# Reading a Charged Helix and Its Loop: A Nanobody Case Study

The target is a reverse transcriptase Ty1/copia-type domain-containing protein from *Phytophthora*, possibly one domain of it. The site is a helix, Lys35 to Gln47, running into a loop that reaches Arg56. Its chemical problem is mixture: acidic and basic residues stand side by side, with small greasy patches at Leu43, Leu46 and Leu54 between them. A binder must match the charges without leaving them unpaired, and still find something to pack against.

Target sequence: MSKPALDKSSVDSLRFNGKPLHFAAWKSKLIIHLKALSEQRALEELQHKREKPLSRFEDLLESQPAMPARPPAGDKEATWQYDLHETLLSTQSSYIKKLLCETLPSGFKGIATKLQRDGEC

The binder is a nanobody, a single antibody domain that makes contact mainly through three loops, CDR1 to CDR3. Numbering is sequential along each chain, not an antibody scheme.

Starting nanobody: QVQLQESGGGLVQAGGSLRLSCAASGRTFSDYIMGWFRQAPGKEREFVATVNSSGSRAVYADFVKGRFTLSRDNAKNMVYLQMNSLKPEDTAVYYCGALHKDSRYYGIRGIQYWGQGTQVTVSS

Every structure and every binding outcome here is computed, not measured. Each design is compared with the template, the best design so far, and replaces it only if predicted to bind better. Changes made together are judged together.

## 1. Positions 102 and 104

Both changes are in CDR3: asparagine in place of Asp102 and histidine in place of Arg104. Asp102 forms a salt bridge with target Arg56 but lies near the like-charged Glu58. Arg104 pairs with target Asp59 while packing on Arg56, another positive charge.

The design is predicted to strengthen binding and becomes the template. Asn102 now hydrogen-bonds to Arg56, and His104 packs on Arg56 and hydrogen-bonds to Asp59. Probably the relief of like-charge repulsion outweighs the lost salt bridges.

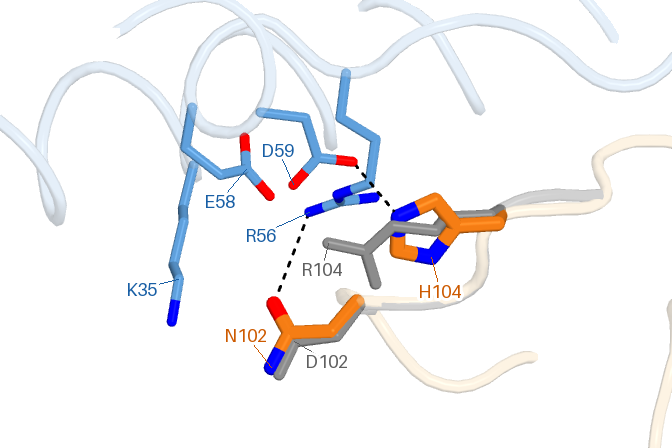
Asn102 and His104 (orange) over the old Asp102 and Arg104 (gray), with target Lys35, Arg56, Glu58 and Asp59 in blue. Dashes in these pictures mark polar contacts in a single prediction; the text goes by what most predictions agree on, which may be fewer bonds.

## 2. Positions 52, 105, 108 and 110

In CDR2, serine comes in place of Asn52, which packs on target Glu39 and Leu43. In CDR3, glycine comes in place of Tyr105, which packs on Pro53; glutamate in place of Ile108, whose backbone hydrogen-bonds to Glu51; and histidine in place of Gly110, which has no steady contact.

By the score, this design is superior, and it is the new template. Ser52 keeps Leu43, Gly105 makes almost no contact, Glu108 forms a salt bridge with Lys49, and His110 hydrogen-bonds to Glu51. Elsewhere, the Thr50 side chain gains a hydrogen bond to the backbone of Leu43, while Tyr60 loses its backbone bond to Gln47. The new charge pairing with Lys49 may help, but no single change can be credited.

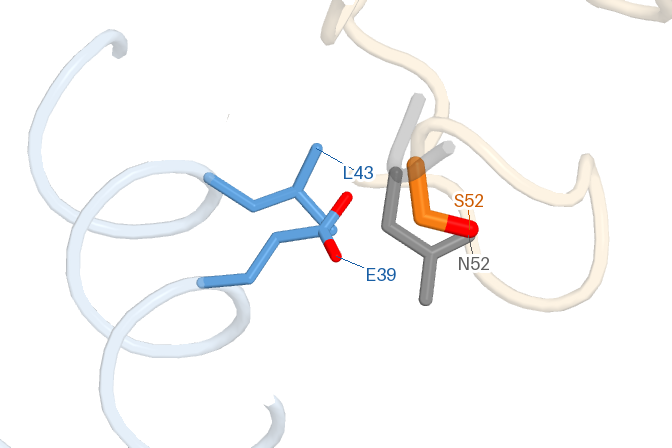
Serine in place of Asn52, with target Glu39 and Leu43.

## 3. Positions 103 and 107

Two more CDR3 changes follow: alanine in place of Ser103, whose backbone hydrogen-bonds to target Arg56, and histidine in place of Gly107, which only grazes Glu45 and Leu46.

This design outperforms the template in silico and replaces it. Ala103 keeps the backbone bond, which needs no particular side chain. The His107 side chain hydrogen-bonds to the backbone of Lys49 and packs on Glu51. Tyr106 gains a hydrogen bond to Arg56, though His104 no longer packs there. The likeliest benefit is that position 107 now has a side chain to offer the loop.

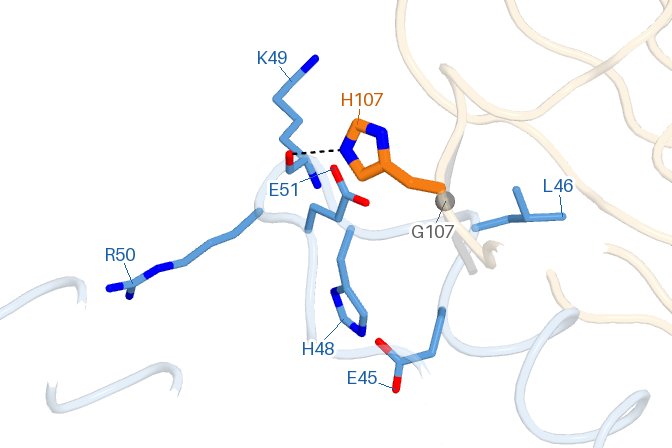
Histidine in place of Gly107, with target Glu45, Leu46, His48, Lys49, Arg50 and Glu51.

## 4. Positions 59 and 111

Asparagine comes in place of Val59 in CDR2, which packs on target Leu43 and Glu44, and serine in place of Ile111 in CDR3, which packs on Leu46.

Binding is predicted to be much worse, so the template stays. The model finds no dependable placement for the variant, leaving no new contacts to read. Both changes swap a greasy side chain for a polar one, which probably costs packing on the leucines.

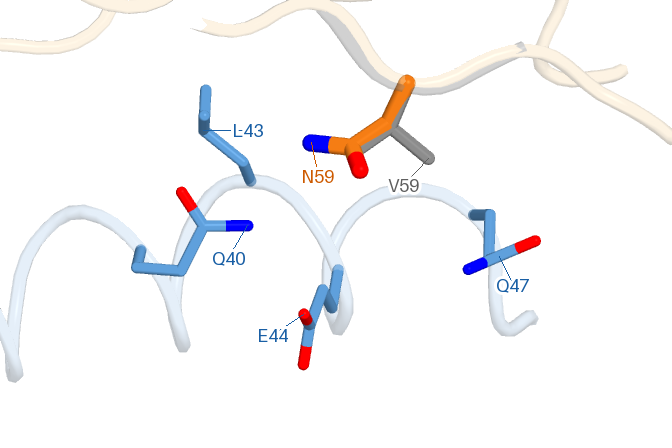
Asparagine in place of Val59, laid onto the template's pose, with target Gln40, Leu43, Glu44 and Gln47.

## 5. Positions 52 and 102

Tryptophan comes in place of Ser52, which packs on target Leu43, and lysine in place of Asn102, which hydrogen-bonds to Arg56.

The design is far inferior by the score, and the template is kept. Its pose is too uncertain to yield contacts. Lysine would bring a positive charge toward Arg56, and tryptophan is far bulkier than serine; either could be at fault.

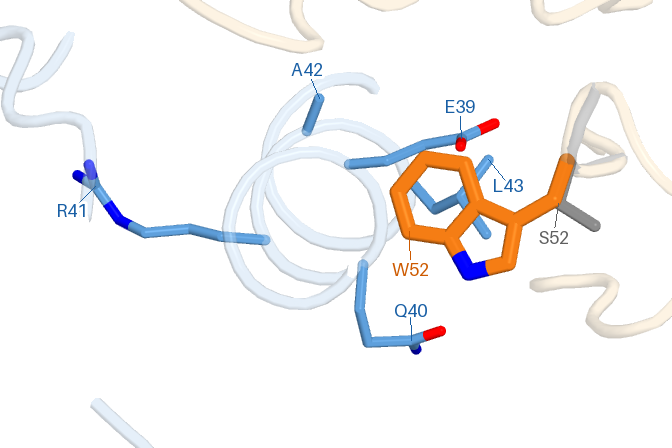
Tryptophan in place of Ser52, laid onto the template's pose, with target Glu39, Gln40, Arg41, Ala42 and Leu43.

## 6. Positions 50 and 105

Lysine comes in place of Thr50 in CDR2, whose side chain hydrogen-bonds to the backbone of target Leu43 and packs on Leu46. Isoleucine comes in place of Gly105, which hardly meets Leu54.

In silico, the design underperforms by a wide margin and is not carried forward. No reliable interface is recovered. Both new side chains are larger than the old, so crowding is a reasonable suspicion.

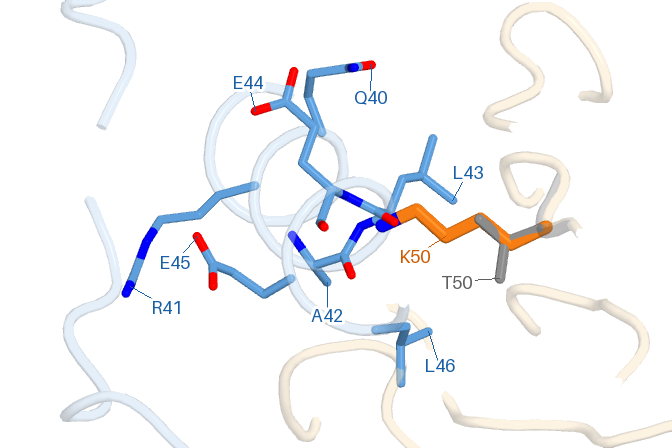
Lysine in place of Thr50, laid onto the template's pose, with target Gln40, Arg41, Ala42, Leu43, Glu44, Glu45 and Leu46.

## 7. Positions 52, 59, 99 and 106

Threonine comes in place of Ser52 and glutamate in place of Val59, both residues that pack on target Leu43. In CDR3, methionine comes in place of Leu99, which packs on Leu46, and asparagine in place of Tyr106. Tyr106 packs on Arg41, Ala42, Glu45 and Leu54, and its side chain hydrogen-bonds to Arg56 and the backbone of Ser38.

These changes are predicted to weaken binding severely; the template stands. The modelled complex does not settle. Losing the tyrosine ring and placing a negative charge near Glu44 are both plausible causes.

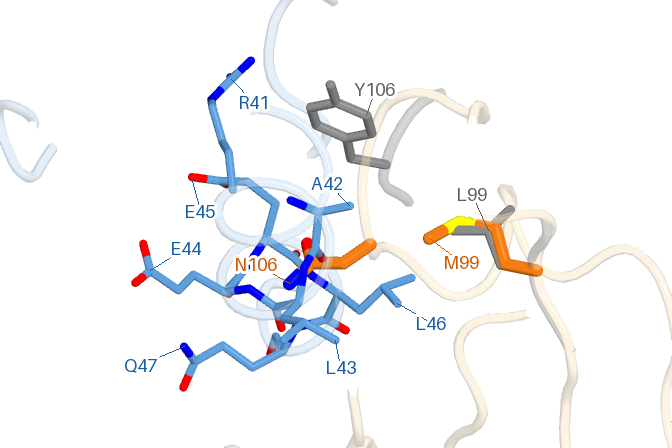
Asparagine in place of Tyr106 and methionine in place of Leu99, laid onto the template's pose, with target Arg41, Ala42, Leu43, Glu44, Glu45, Leu46 and Gln47.

## 8. Positions 53, 101, 103 and 111

Asparagine comes in place of Ser53 in CDR2, which hydrogen-bonds to target Glu39 through both backbone and side chain. In CDR3, serine comes in place of Lys101, which packs on Glu39 and makes a backbone bond to Arg56; tryptophan in place of Ala103, with its backbone bond to Arg56; and phenylalanine in place of Ile111, which packs on Leu46.

The result is predicted to bind far worse, and the template remains. No trustworthy contacts emerge. Serine removes the positive charge beside Glu39, one likely loss among several possible.

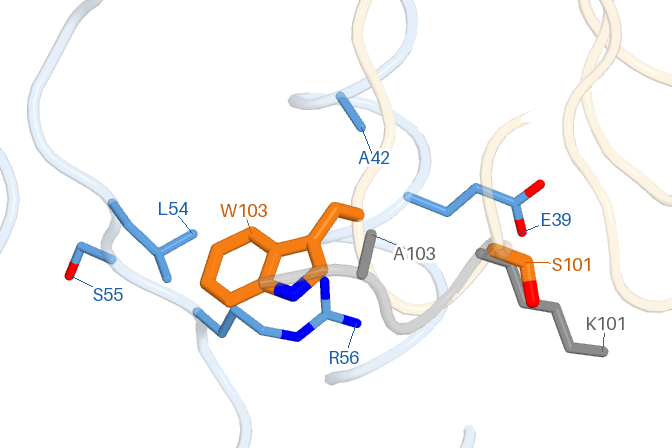
Tryptophan in place of Ala103 and serine in place of Lys101, laid onto the template's pose, with target Glu39, Ala42, Leu54, Ser55 and Arg56.

## 9. Positions 53 and 105

Tyrosine comes in place of Ser53, with its paired hydrogen bonds to target Glu39, and tryptophan in place of Gly105, which sits near Leu54 with almost no contact.

By the score the design is greatly inferior, leaving the template unchanged. The binder's placement is again unresolved. Two small residues become large aromatic ones, so a clash with the close fit is the simplest guess.

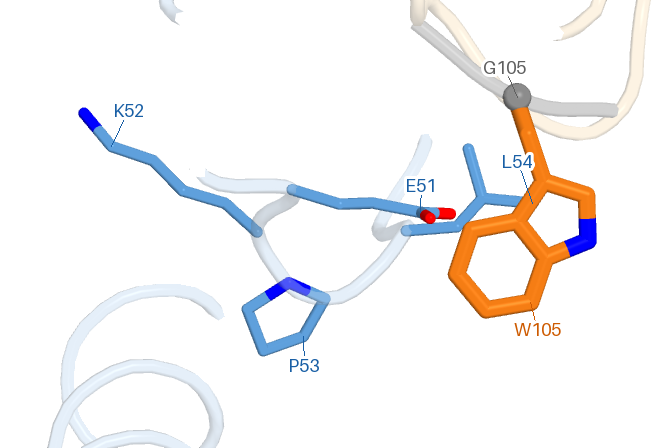
Tryptophan in place of Gly105, laid onto the template's pose, with target Glu51, Lys52, Pro53 and Leu54.

## 10. Positions 33 and 50

Leucine comes in place of Ile33 in CDR1, which packs on target Glu39 and Leu43. Methionine comes in place of Thr50, with its side-chain bond to the backbone of Leu43 and its packing on Leu46.

A large drop in binding is predicted, and the template holds. Here the interface can be read: Leu33 keeps both contacts, and Met50 packs on Leu43 and Leu46 but cannot replace threonine's hydrogen bond. Arg45 also loses its backbone bond to Lys49. These losses point the right way, yet seem too small to explain the whole drop.

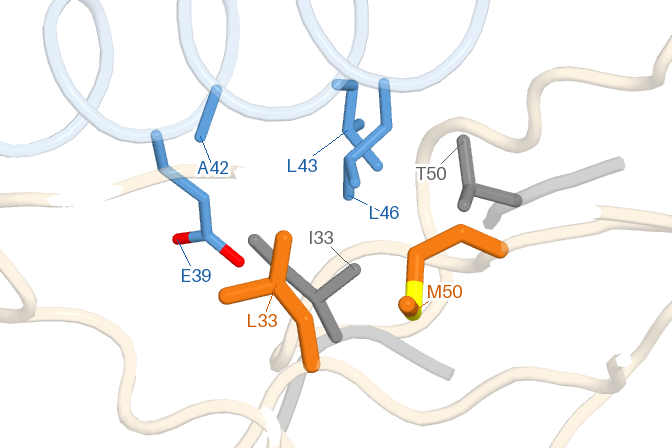
Leucine in place of Ile33 and methionine in place of Thr50, with target Glu39, Ala42, Leu43 and Leu46.

## 11. Positions 33, 51, 57 and 101

Tyrosine comes in place of Ile33, which packs on target Glu39 and Leu43; phenylalanine in place of Val51, which skims Leu43; histidine in place of Arg57, which packs on Gln40; and glutamate in place of Lys101, which packs on Glu39.

The design underperforms badly in silico and is dropped. The model offers no firm contacts. Glutamate would set a negative charge near Glu39, a probable contributor.

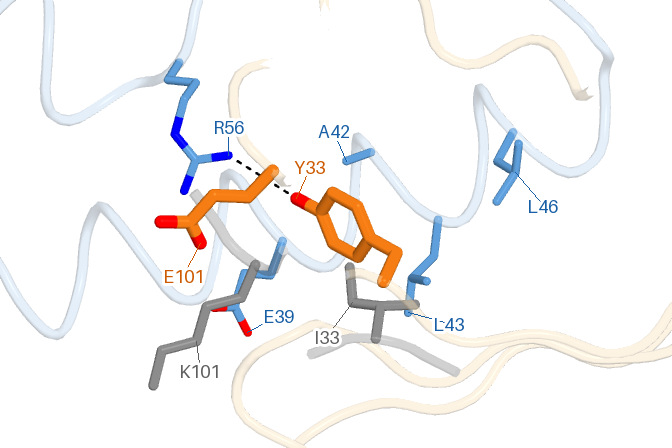
Tyrosine in place of Ile33 and glutamate in place of Lys101, with target Glu39, Ala42, Leu43, Leu46 and Arg56.

## 12. Positions 50, 101, 107 and 111

Leucine comes in place of Thr50, aspartate in place of Lys101, lysine in place of His107, and methionine in place of Ile111. The old residues respectively bond to the backbone of target Leu43, pack on Glu39, bond to the backbone of Lys49, and pack on Leu46.

Binding is predicted to weaken greatly, so the template persists. The pose is not dependable. Aspartate near Glu39 and lysine near Lys49 both suggest charge repulsion.

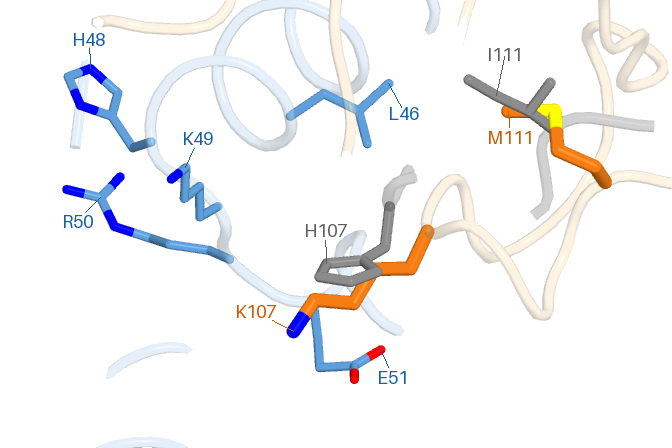
Lysine in place of His107 and methionine in place of Ile111, with target Leu46, His48, Lys49, Arg50 and Glu51.

## 13. Positions 102 and 106

Glycine comes in place of Asn102, which hydrogen-bonds to target Arg56, and leucine in place of Tyr106, which packs broadly on the helix and bonds to Arg56 and the backbone of Ser38.

This pair scores as far inferior; the template is retained. No clear interface forms. Neither new side chain can hydrogen-bond, so Arg56 probably loses partners.

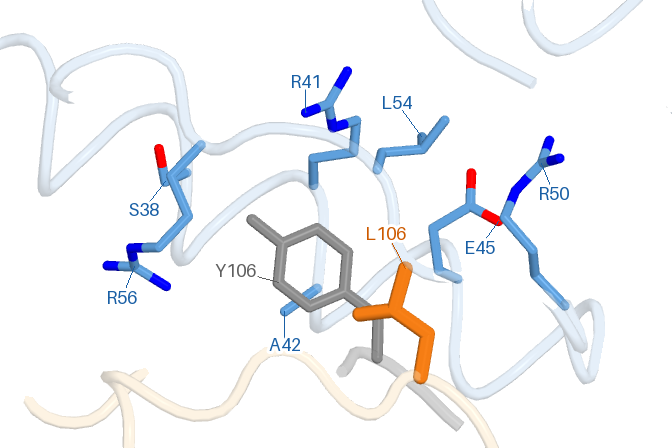
Leucine in place of Tyr106, with target Ser38, Arg41, Ala42, Glu45, Arg50, Leu54 and Arg56.

## 14. Positions 33, 50, 106 and 107

Asparagine comes in place of Ile33, arginine in place of Thr50, phenylalanine in place of Tyr106, and valine in place of His107. The old residues pack on target Glu39 and Leu43, bond to the backbone of Leu43, bond to Arg56 and the backbone of Ser38, and bond to the backbone of Lys49.

The design is predicted to bind much worse and the template carries on. Its placement is unresolved. Phenylalanine keeps the ring but lacks the hydroxyl, and valine cannot hydrogen-bond through its side chain; lost polar contacts are a likely factor.

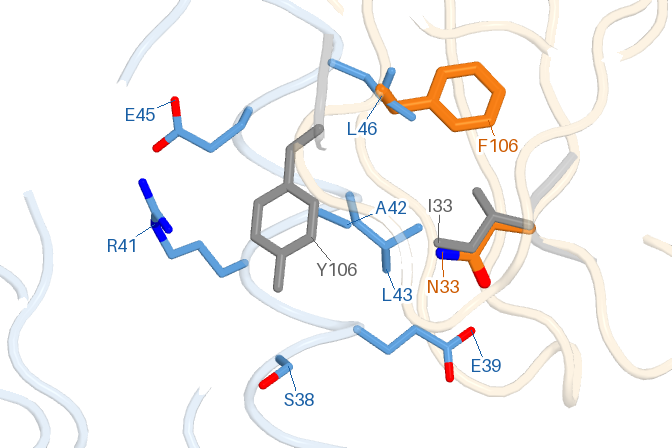
Phenylalanine in place of Tyr106 and asparagine in place of Ile33, laid onto the template's pose, with target Ser38, Glu39, Arg41, Ala42, Leu43, Glu45 and Leu46.

## 15. Positions 99 and 102

Glutamine comes in place of Leu99, which packs on target Leu46, and serine in place of Asn102, which hydrogen-bonds to Arg56.

In silico the design falls far short of the template, which stays. This time contacts are visible: Gln99 merely brushes Leu46, and Ser102 merely brushes Arg56. Polar glutamine suits the leucine poorly, and serine is probably too short to replace asparagine.

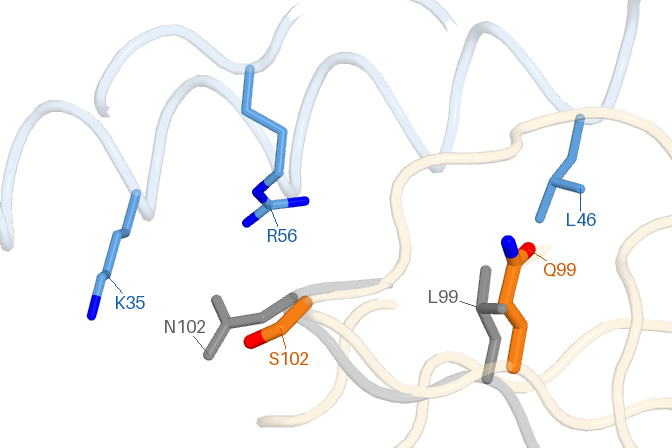
Serine in place of Asn102 and glutamine in place of Leu99, with target Lys35, Leu46 and Arg56.

## 16. Positions 53, 107, 109 and 111

Glycine comes in place of Ser53, which bonds to target Glu39; tryptophan in place of His107, which bonds to the backbone of Lys49; histidine in place of Arg109, which forms a salt bridge with Glu51; and serine in place of Ile111, which packs on Leu46.

A severe loss of binding is predicted, and the template is unchanged. No settled pose appears. Weakening the charge pairing with Glu51 is one likely cost among several.

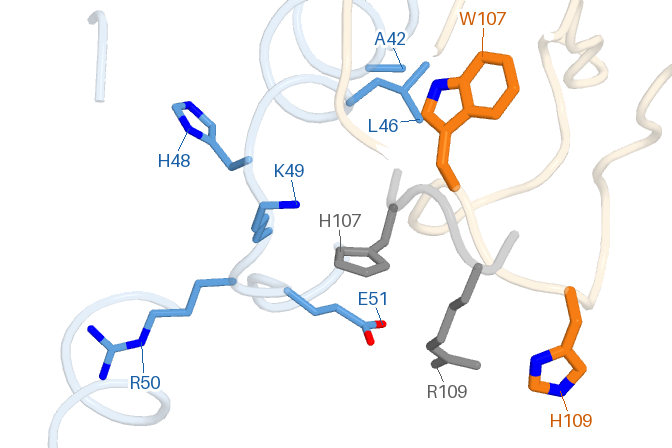
Tryptophan in place of His107 and histidine in place of Arg109, laid onto the template's pose, with target Ala42, Leu46, His48, Lys49, Arg50 and Glu51.

## The best design

The overall best is the design from section 3. It is predicted to bind far better than the starting nanobody, though its modelled interface earns only moderate confidence.

Final nanobody: QVQLQESGGGLVQAGGSLRLSCAASGRTFSDYIMGWFRQAPGKEREFVATVSSSGSRAVYADFVKGRFTLSRDNAKNMVYLQMNSLKPEDTAVYYCGALHKNAHGYHERHIQYWGQGTQVTVSS

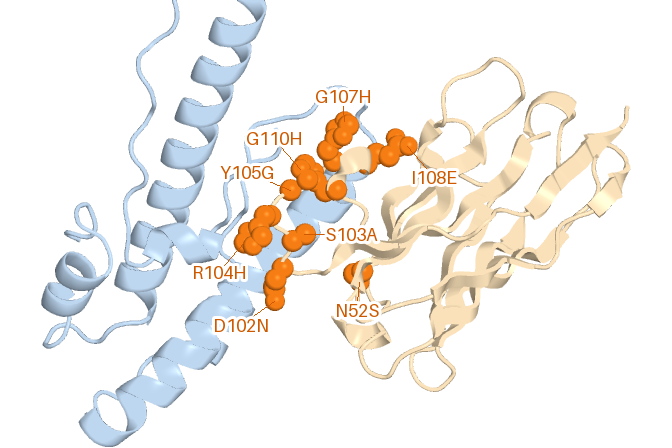
The whole final complex, target pale blue and binder pale orange, with the side chains that differ from the start as orange spheres.

## What this target wants from a binder

The predictions favor greasy side chains over the leucines: Ile33 and Val59 at Leu43, and Leu99 and Ile111 at Leu46. Greasiness alone may not suffice, since designs with leucine at 33, methionine at 99, or phenylalanine or methionine at 111 also fail, always alongside other changes.

Around these, they favor small polar residues in CDR2: Thr50 and Ser53 for hydrogen bonds, and Ser52 against Leu43. Every replacement tried at 50 is larger, and every such design fares far worse. Glycine at 105 also belongs to the best design, and isoleucine or tryptophan there does not help.

Charge needs matching. Lys101 suits Glu39, and Arg109 suits Glu51. Arg56 is best met by a neutral hydrogen-bonding residue, Asn102, with Tyr106 supplying both a ring and a hydroxyl. His107 serves the loop at Lys49 and Glu51. Glu108 and His110 arrive with an improved design, but they are absent from the final listed contacts, so their value is unclear.

What to avoid, on these predictions, is acid near Glu39 or Glu44, added positive charge near Arg56 or Lys49, polar groups over the leucines, and bulk where small residues fit. Because the changes always come in groups, these are leanings to test one at a time.